# Tuning an antibody Fv against an Acinetobacter DUF5666 protein

Target, a DUF5666 domain-containing protein from Acinetobacter (residues unprefixed): MKFLNLLAVISMLSMSSAYAATLNVKMKKNTQWGEESAQLVTDKGLISIYALELTKKQANDLNTLKKGNCVQIKAKDQTLEKSEGVISIMEFESAKTVKCK

Starting Fv (heavy chain H: and light chain L:, each numbered sequentially): VH: QVQLQQSGPRLVRPSQTLSLTCAISGDSVSRKMVAWSWIRQSPSRGLEWLGRTFYSSRWRNDYAVSVKSRITVNPDTSRNQFTLQLNSVTPEDTALYYCARKVKYNGGLDIWGQGTLVTVSS VL: QSALTQPASVSGSPGQSITISCTGTSSDLENFKYVSWYQQHPDKAPKVLLYEVSKRASGVSSRFSGSKSGNTASLTISGLQAEDQADYHCSSRLNSHSYVFGGGTKLTVL

All structures and binding outcomes here were predicted by computation, not measured.

## Trial 1

Carrying H:K32N/H:R52L/H:Y105A, the Fv was predicted to bind far worse than the starting baseline. H:K32 and H:R52 had formed salt bridges with E81 and E36, respectively, while H:Y105 had grazed S37, Q39, S48 and V86. The variant lost two positive charges and an aromatic ring, but it could not be placed reliably on the target, so the cause remained unresolved.

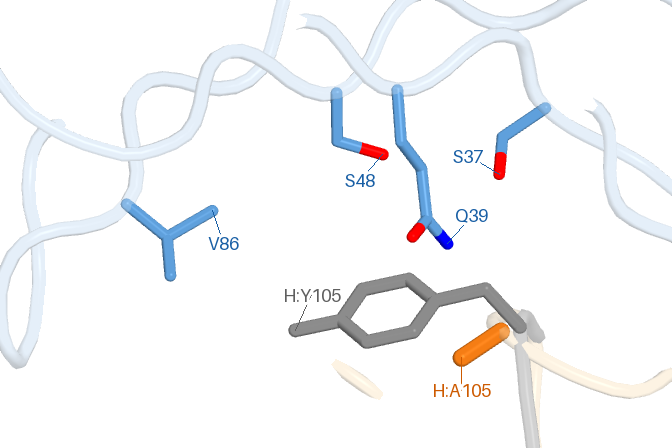
H:Y105A laid onto the starting pose near S37, Q39, S48 and V86, with the old side chain gray, the new one orange and target residues blue. In every panel, a dashed line is a polar contact in that particular model; the text counts only contacts that most of the models share.

## Trial 2

The predicted effect of H:K32S on binding was favorable, and this variant became the baseline. In CDR-H1, lysine had packed against E81 and formed a salt bridge with it, whereas serine hydrogen-bonded to S83. A small polar group may have suited this loop better because a long, flexible lysine is costly to hold still.

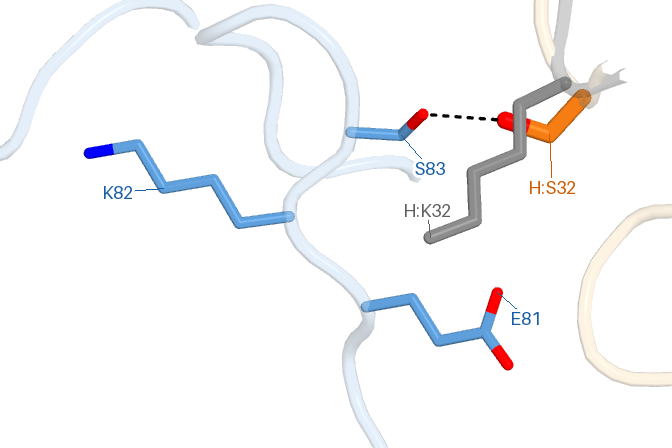
H:K32S beside E81, K82 and S83.

## Trial 3

H:K104L, in CDR-H3, strengthened predicted binding and was carried forward. Lysine had only brushed E36, but leucine packed against both E36 and Y50, suggesting that an uncharged side chain settled more easily there.

The pose also shifted, so the gain may not have been purely local. H:S32 acquired packing and hydrogen bonds with E81, while the H:R31 salt bridge to E84 disappeared, as did the packing of H:M33 on V86 and H:R60 on M90.

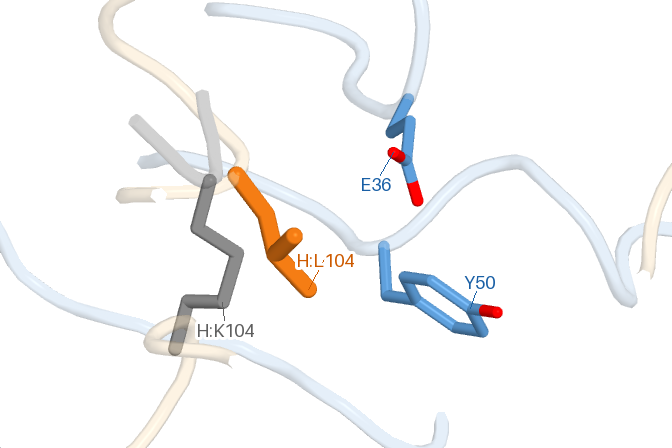
H:K104L beside E36 and Y50.

## Trial 4

Given H:L104Q, computed binding stayed about level, and the baseline kept leucine. Glutamine gave up Y50 but packed against E36 and hydrogen-bonded to it, while H:K102 traded its E36 salt bridge for packing. Polar contact apparently made up for hydrophobic contact, so this position did not strictly need a hydrocarbon side chain.

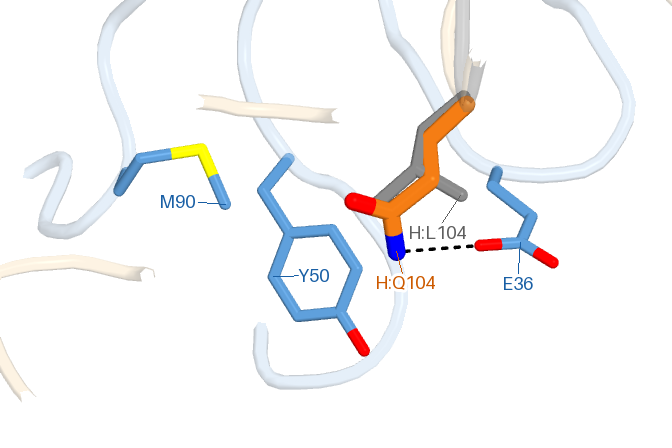
H:L104Q near E36, Y50 and M90.

## Trial 5

With H:R52D/H:S57N/L:R93Q, the Fv was expected to bind far worse than the baseline. Previously, H:R52 had paired with E36, H:S57 had grazed E91, and L:R93 had rested against the target's L52. No dependable pose emerged for the variant. Repulsion between the new aspartate and E36 was plausible, but could not be separated from the other mutations' effects.

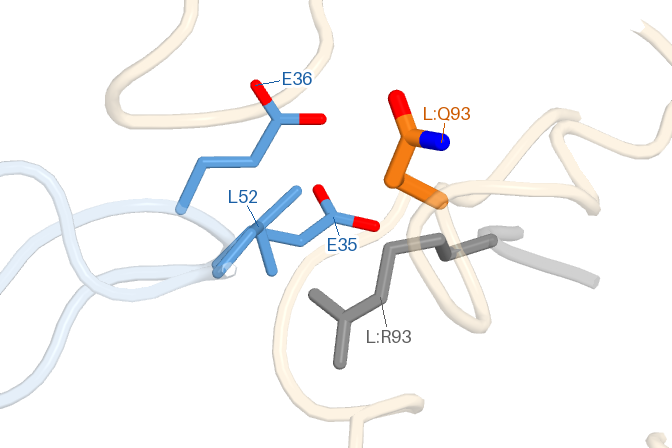
L:R93Q with target residues E35, E36 and L52.

## Trial 6

The modelled effect of H:R60M/L:E52Q/L:R93Y was strongly unfavorable. Methionine lost the salt bridges that H:R60 had made from CDR-H2 to E53 and E91. L:Q52 still contacted E35 but no longer G34. L:Y93 left the target's L52 to pack and hydrogen-bond with E35 and E36, and H:K102 lost its E36 salt bridge. The new contacts apparently could not offset the combined losses.

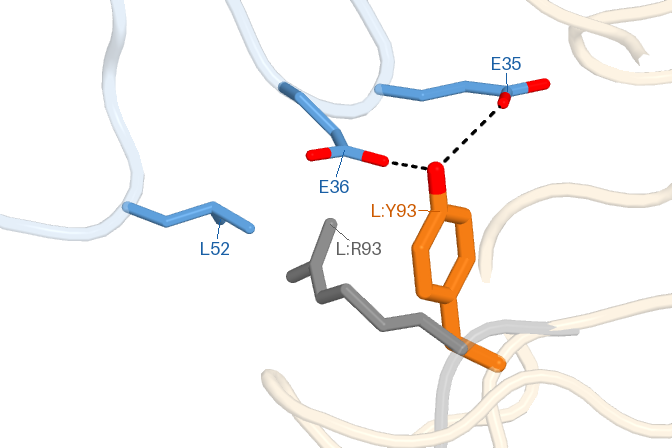
L:R93Y with target residues E35, E36 and L52.

## Trial 7

H:S32N/H:M33Y/H:F54W weakened predicted binding. H:N32 exchanged the E81 contacts for a hydrogen bond to S88. H:Y33 kept S48, Y50 and S88 and added a hydrogen bond to the Y50 backbone, but lost M90. H:W54 covered Y50 and M90 as phenylalanine had.

Salt bridges from H:R60 to E53 and H:K102 to E36 also vanished. The three larger side chains may together have disturbed the fit against the target's strands.

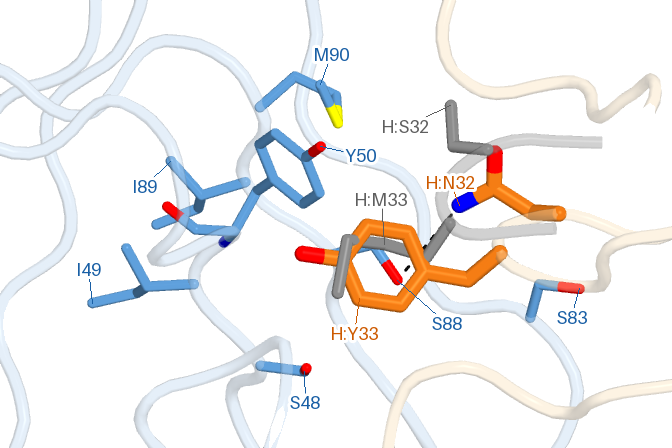
H:S32N/H:M33Y near S48, Y50, S83, S88 and M90.

## Trial 8

Predicted binding, given H:R52K/H:S57R/H:W59E in CDR-H2, held roughly steady, and the baseline stood. H:K52 lost arginine's salt bridge to E36, while H:R57 gained one to E91 and packed against D77. Neither H:W59 nor H:E59 made lasting target contact. One charge pair may have compensated for the other, so the trial did not establish lysine as an equal substitute for H:R52.

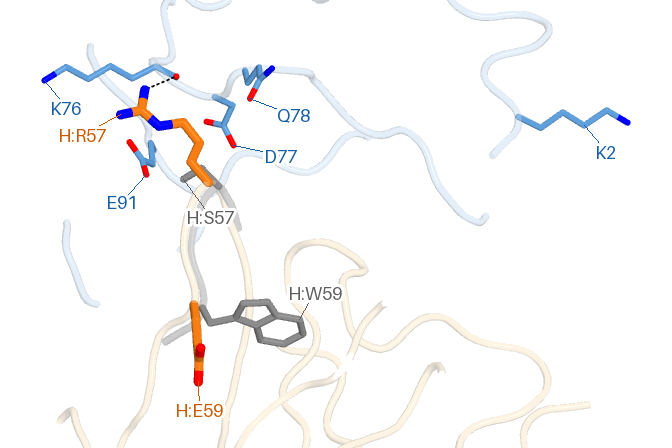
H:S57R/H:W59E near K76, D77, Q78 and E91.

## Trial 9

Carrying L:Y34F, the Fv was predicted to bind much like the baseline, which kept tyrosine. This CDR-L1 ring still lay against G34 and E35, but its hydrogen bond to the W33 backbone was gone. The hydroxyl therefore seemed to contribute little.

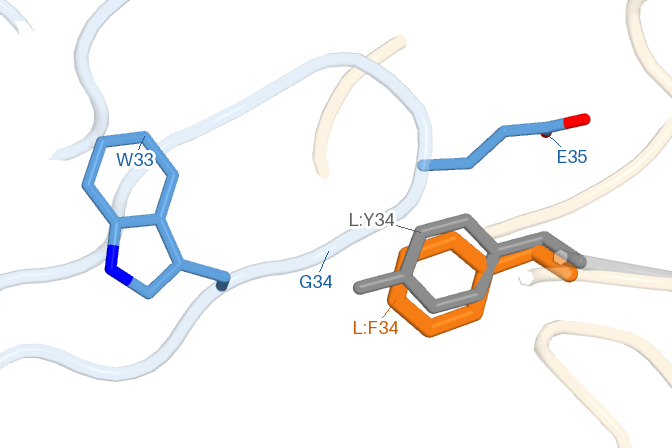
L:Y34F beside W33, G34 and E35.

## Trial 10

The computed effect of L:R93Y alone was unfavorable. In CDR-L3, tyrosine retained the target's L52, added packing against E35 and E36, and hydrogen-bonded to E36. These richer contacts did not explain the decline. Arginine's charge may have helped near the acidic loop even without a direct salt bridge, consistent with the poor results of trials 5 and 6, which also removed it.

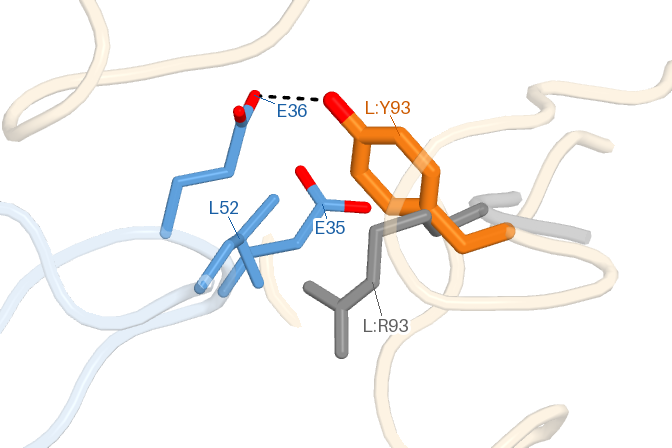
L:R93Y beside target residues E35, E36 and L52.

## Trial 11

H:R58Q/H:L104I/H:Y105L sharply weakened modelled binding. H:Q58 exchanged a glancing contact with E53 for one with E91, and H:I104 kept leucine's partners, E36 and Y50. H:L105 preserved the backbone hydrogen bond to Q39 but packed there instead of on S48 and V86. H:S32 also lost its backbone hydrogen bond to E81.

Losing the ring over the strands may have mattered, and trial 1 had removed it too, but neither trial isolated that change.

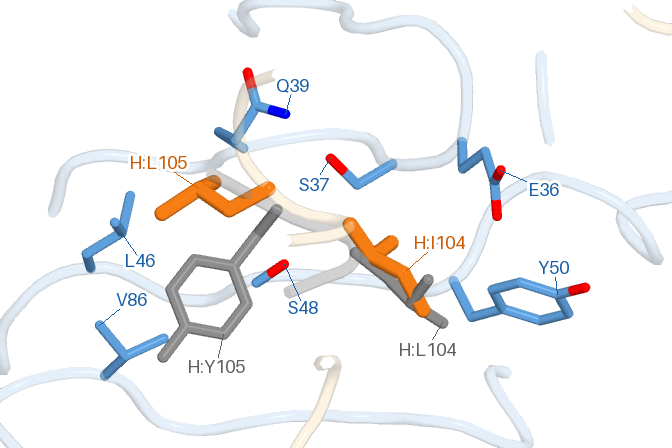
H:L104I/H:Y105L near E36, Q39, S48, Y50 and V86.

## Trial 12

With L:Y34S, predicted binding dropped. Serine still touched E35 but lost both the G34 packing and the W33 hydrogen bond. Since phenylalanine had done without that bond at little cost, the ring was probably the useful part. Glycine has no side chain, leaving backbone exposed for a flat ring to cover.

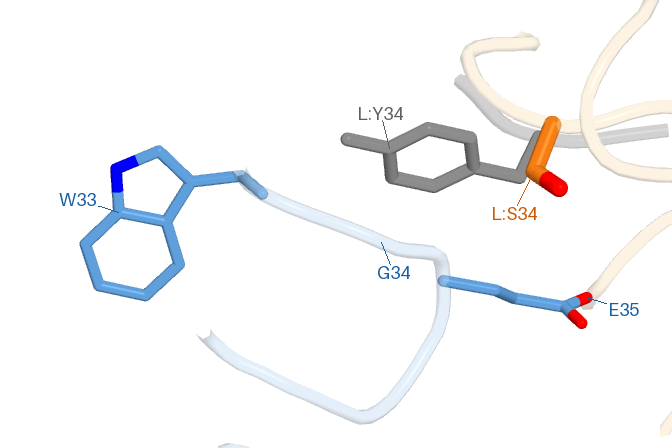
L:Y34S beside W33, G34 and E35.

## Trial 13

Bearing H:K102Y, the Fv was expected to bind worse than the baseline. This CDR-H3 lysine had formed salt bridges with both E35 and E36, whereas tyrosine hydrogen-bonded to E35 and packed against E36. Elsewhere, H:Y105 gained a hydrogen bond to E84 and L:E52 lost packing on E35. The adjacent carboxylates seemed better served by a positive charge than by a neutral ring.

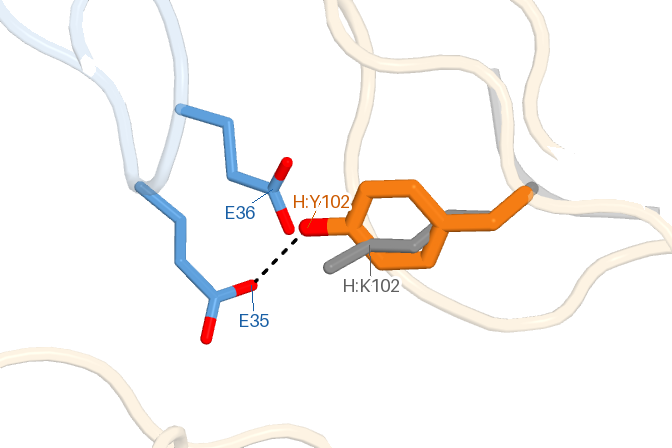
H:K102Y beside E35 and E36.

## Trial 14

The predicted effect of H:S57Y was essentially null, and it was not kept. Serine had scarcely reached E91, while tyrosine packed against Q78 and E91, and neighboring H:S56 gained a hydrogen bond to E91. The added contacts brought no evident benefit, perhaps because covering polar groups also displaces their water.

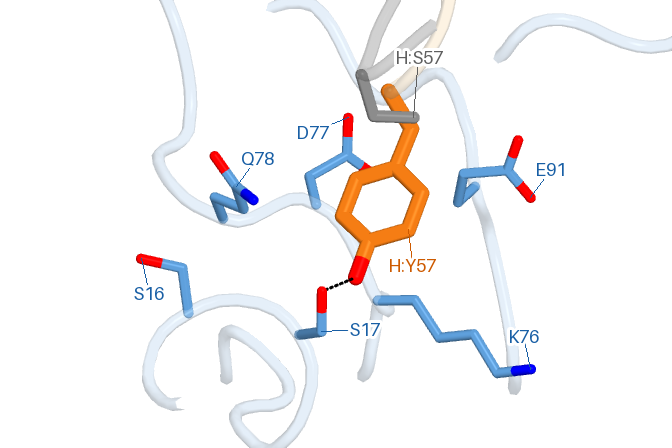
H:S57Y near K76, D77, Q78 and E91.

## Trial 15

H:R31K/H:S56R/L:Y99W strengthened predicted binding and became the baseline. H:K31 replaced faint contacts along the E81 to E84 stretch with a hydrogen bond to S83. Where serine had touched only M90, H:R56 packed against Y50, E53, M90 and E91, hydrogen-bonded to the M90 backbone and formed a salt bridge with E91. L:W99 traded tyrosine's E35 packing for a hydrogen bond and lay against the target's E36 and L52.

H:R60 lost its E53 salt bridge. Arginine's long, charged side chain and tryptophan's broad ring plausibly suited these mixed acidic and hydrophobic patches, but no mutation could be credited alone.

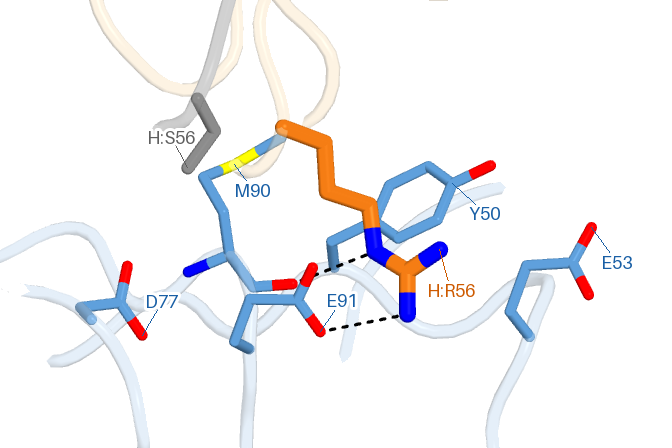
H:S56R among Y50, E53, D77, M90 and E91.

## The resulting design

The best design carried H:R31K/H:K32S/H:S56R/H:K104L/L:Y99W. It had a confidently modelled interface and was predicted to bind far better than the start.

Final sequence: VH: QVQLQQSGPRLVRPSQTLSLTCAISGDSVSKSMVAWSWIRQSPSRGLEWLGRTFYRSRWRNDYAVSVKSRITVNPDTSRNQFTLQLNSVTPEDTALYYCARKVLYNGGLDIWGQGTLVTVSS VL: QSALTQPASVSGSPGQSITISCTGTSSDLENFKYVSWYQQHPDKAPKVLLYEVSKRASGVSSRFSGSKSGNTASLTISGLQAEDQADYHCSSRLNSHSWVFGGGTKLTVL

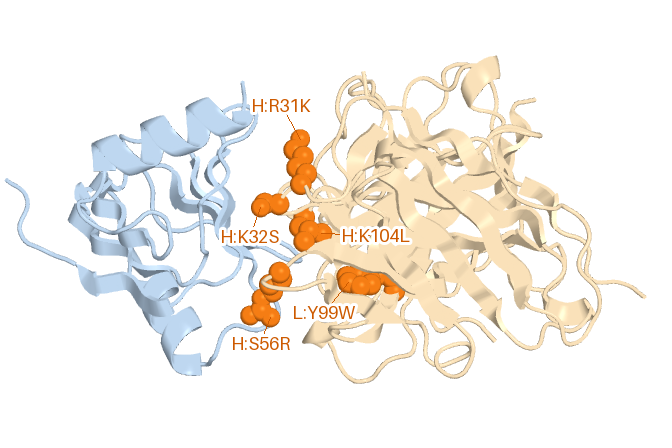
The final complex, with the target pale blue, the binder pale orange and side chains that differ from the start as orange spheres.

## What the predictions favored

The predictions favored positive charge facing two acidic sites: H:R52 and H:K102 at the E35 and E36 loop, with L:R93 nearby, and H:R56 and H:R60 at E91. They also favored a design with hydrophobic cover on the strands, from H:M33 and H:F54 on Y50 and M90, and H:Y105 on S48 and V86. Of these positions, only H:K102 and L:R93 were tested singly.

Around the acidic loop, the preferred designs had an aromatic ring at L:34, uncharged leucine or glutamine at H:104 and, in the best combination, tryptophan at L:99. Near E81 and S83, they had a small serine at H:32.

The predictions argued against replacing H:K102 or L:R93 with tyrosine, removing the L:34 ring, or enlarging H:32, H:33 and H:54 together. Nor did every nearby glutamate call for lysine, since neutral residues fared better at both H:32 and H:104.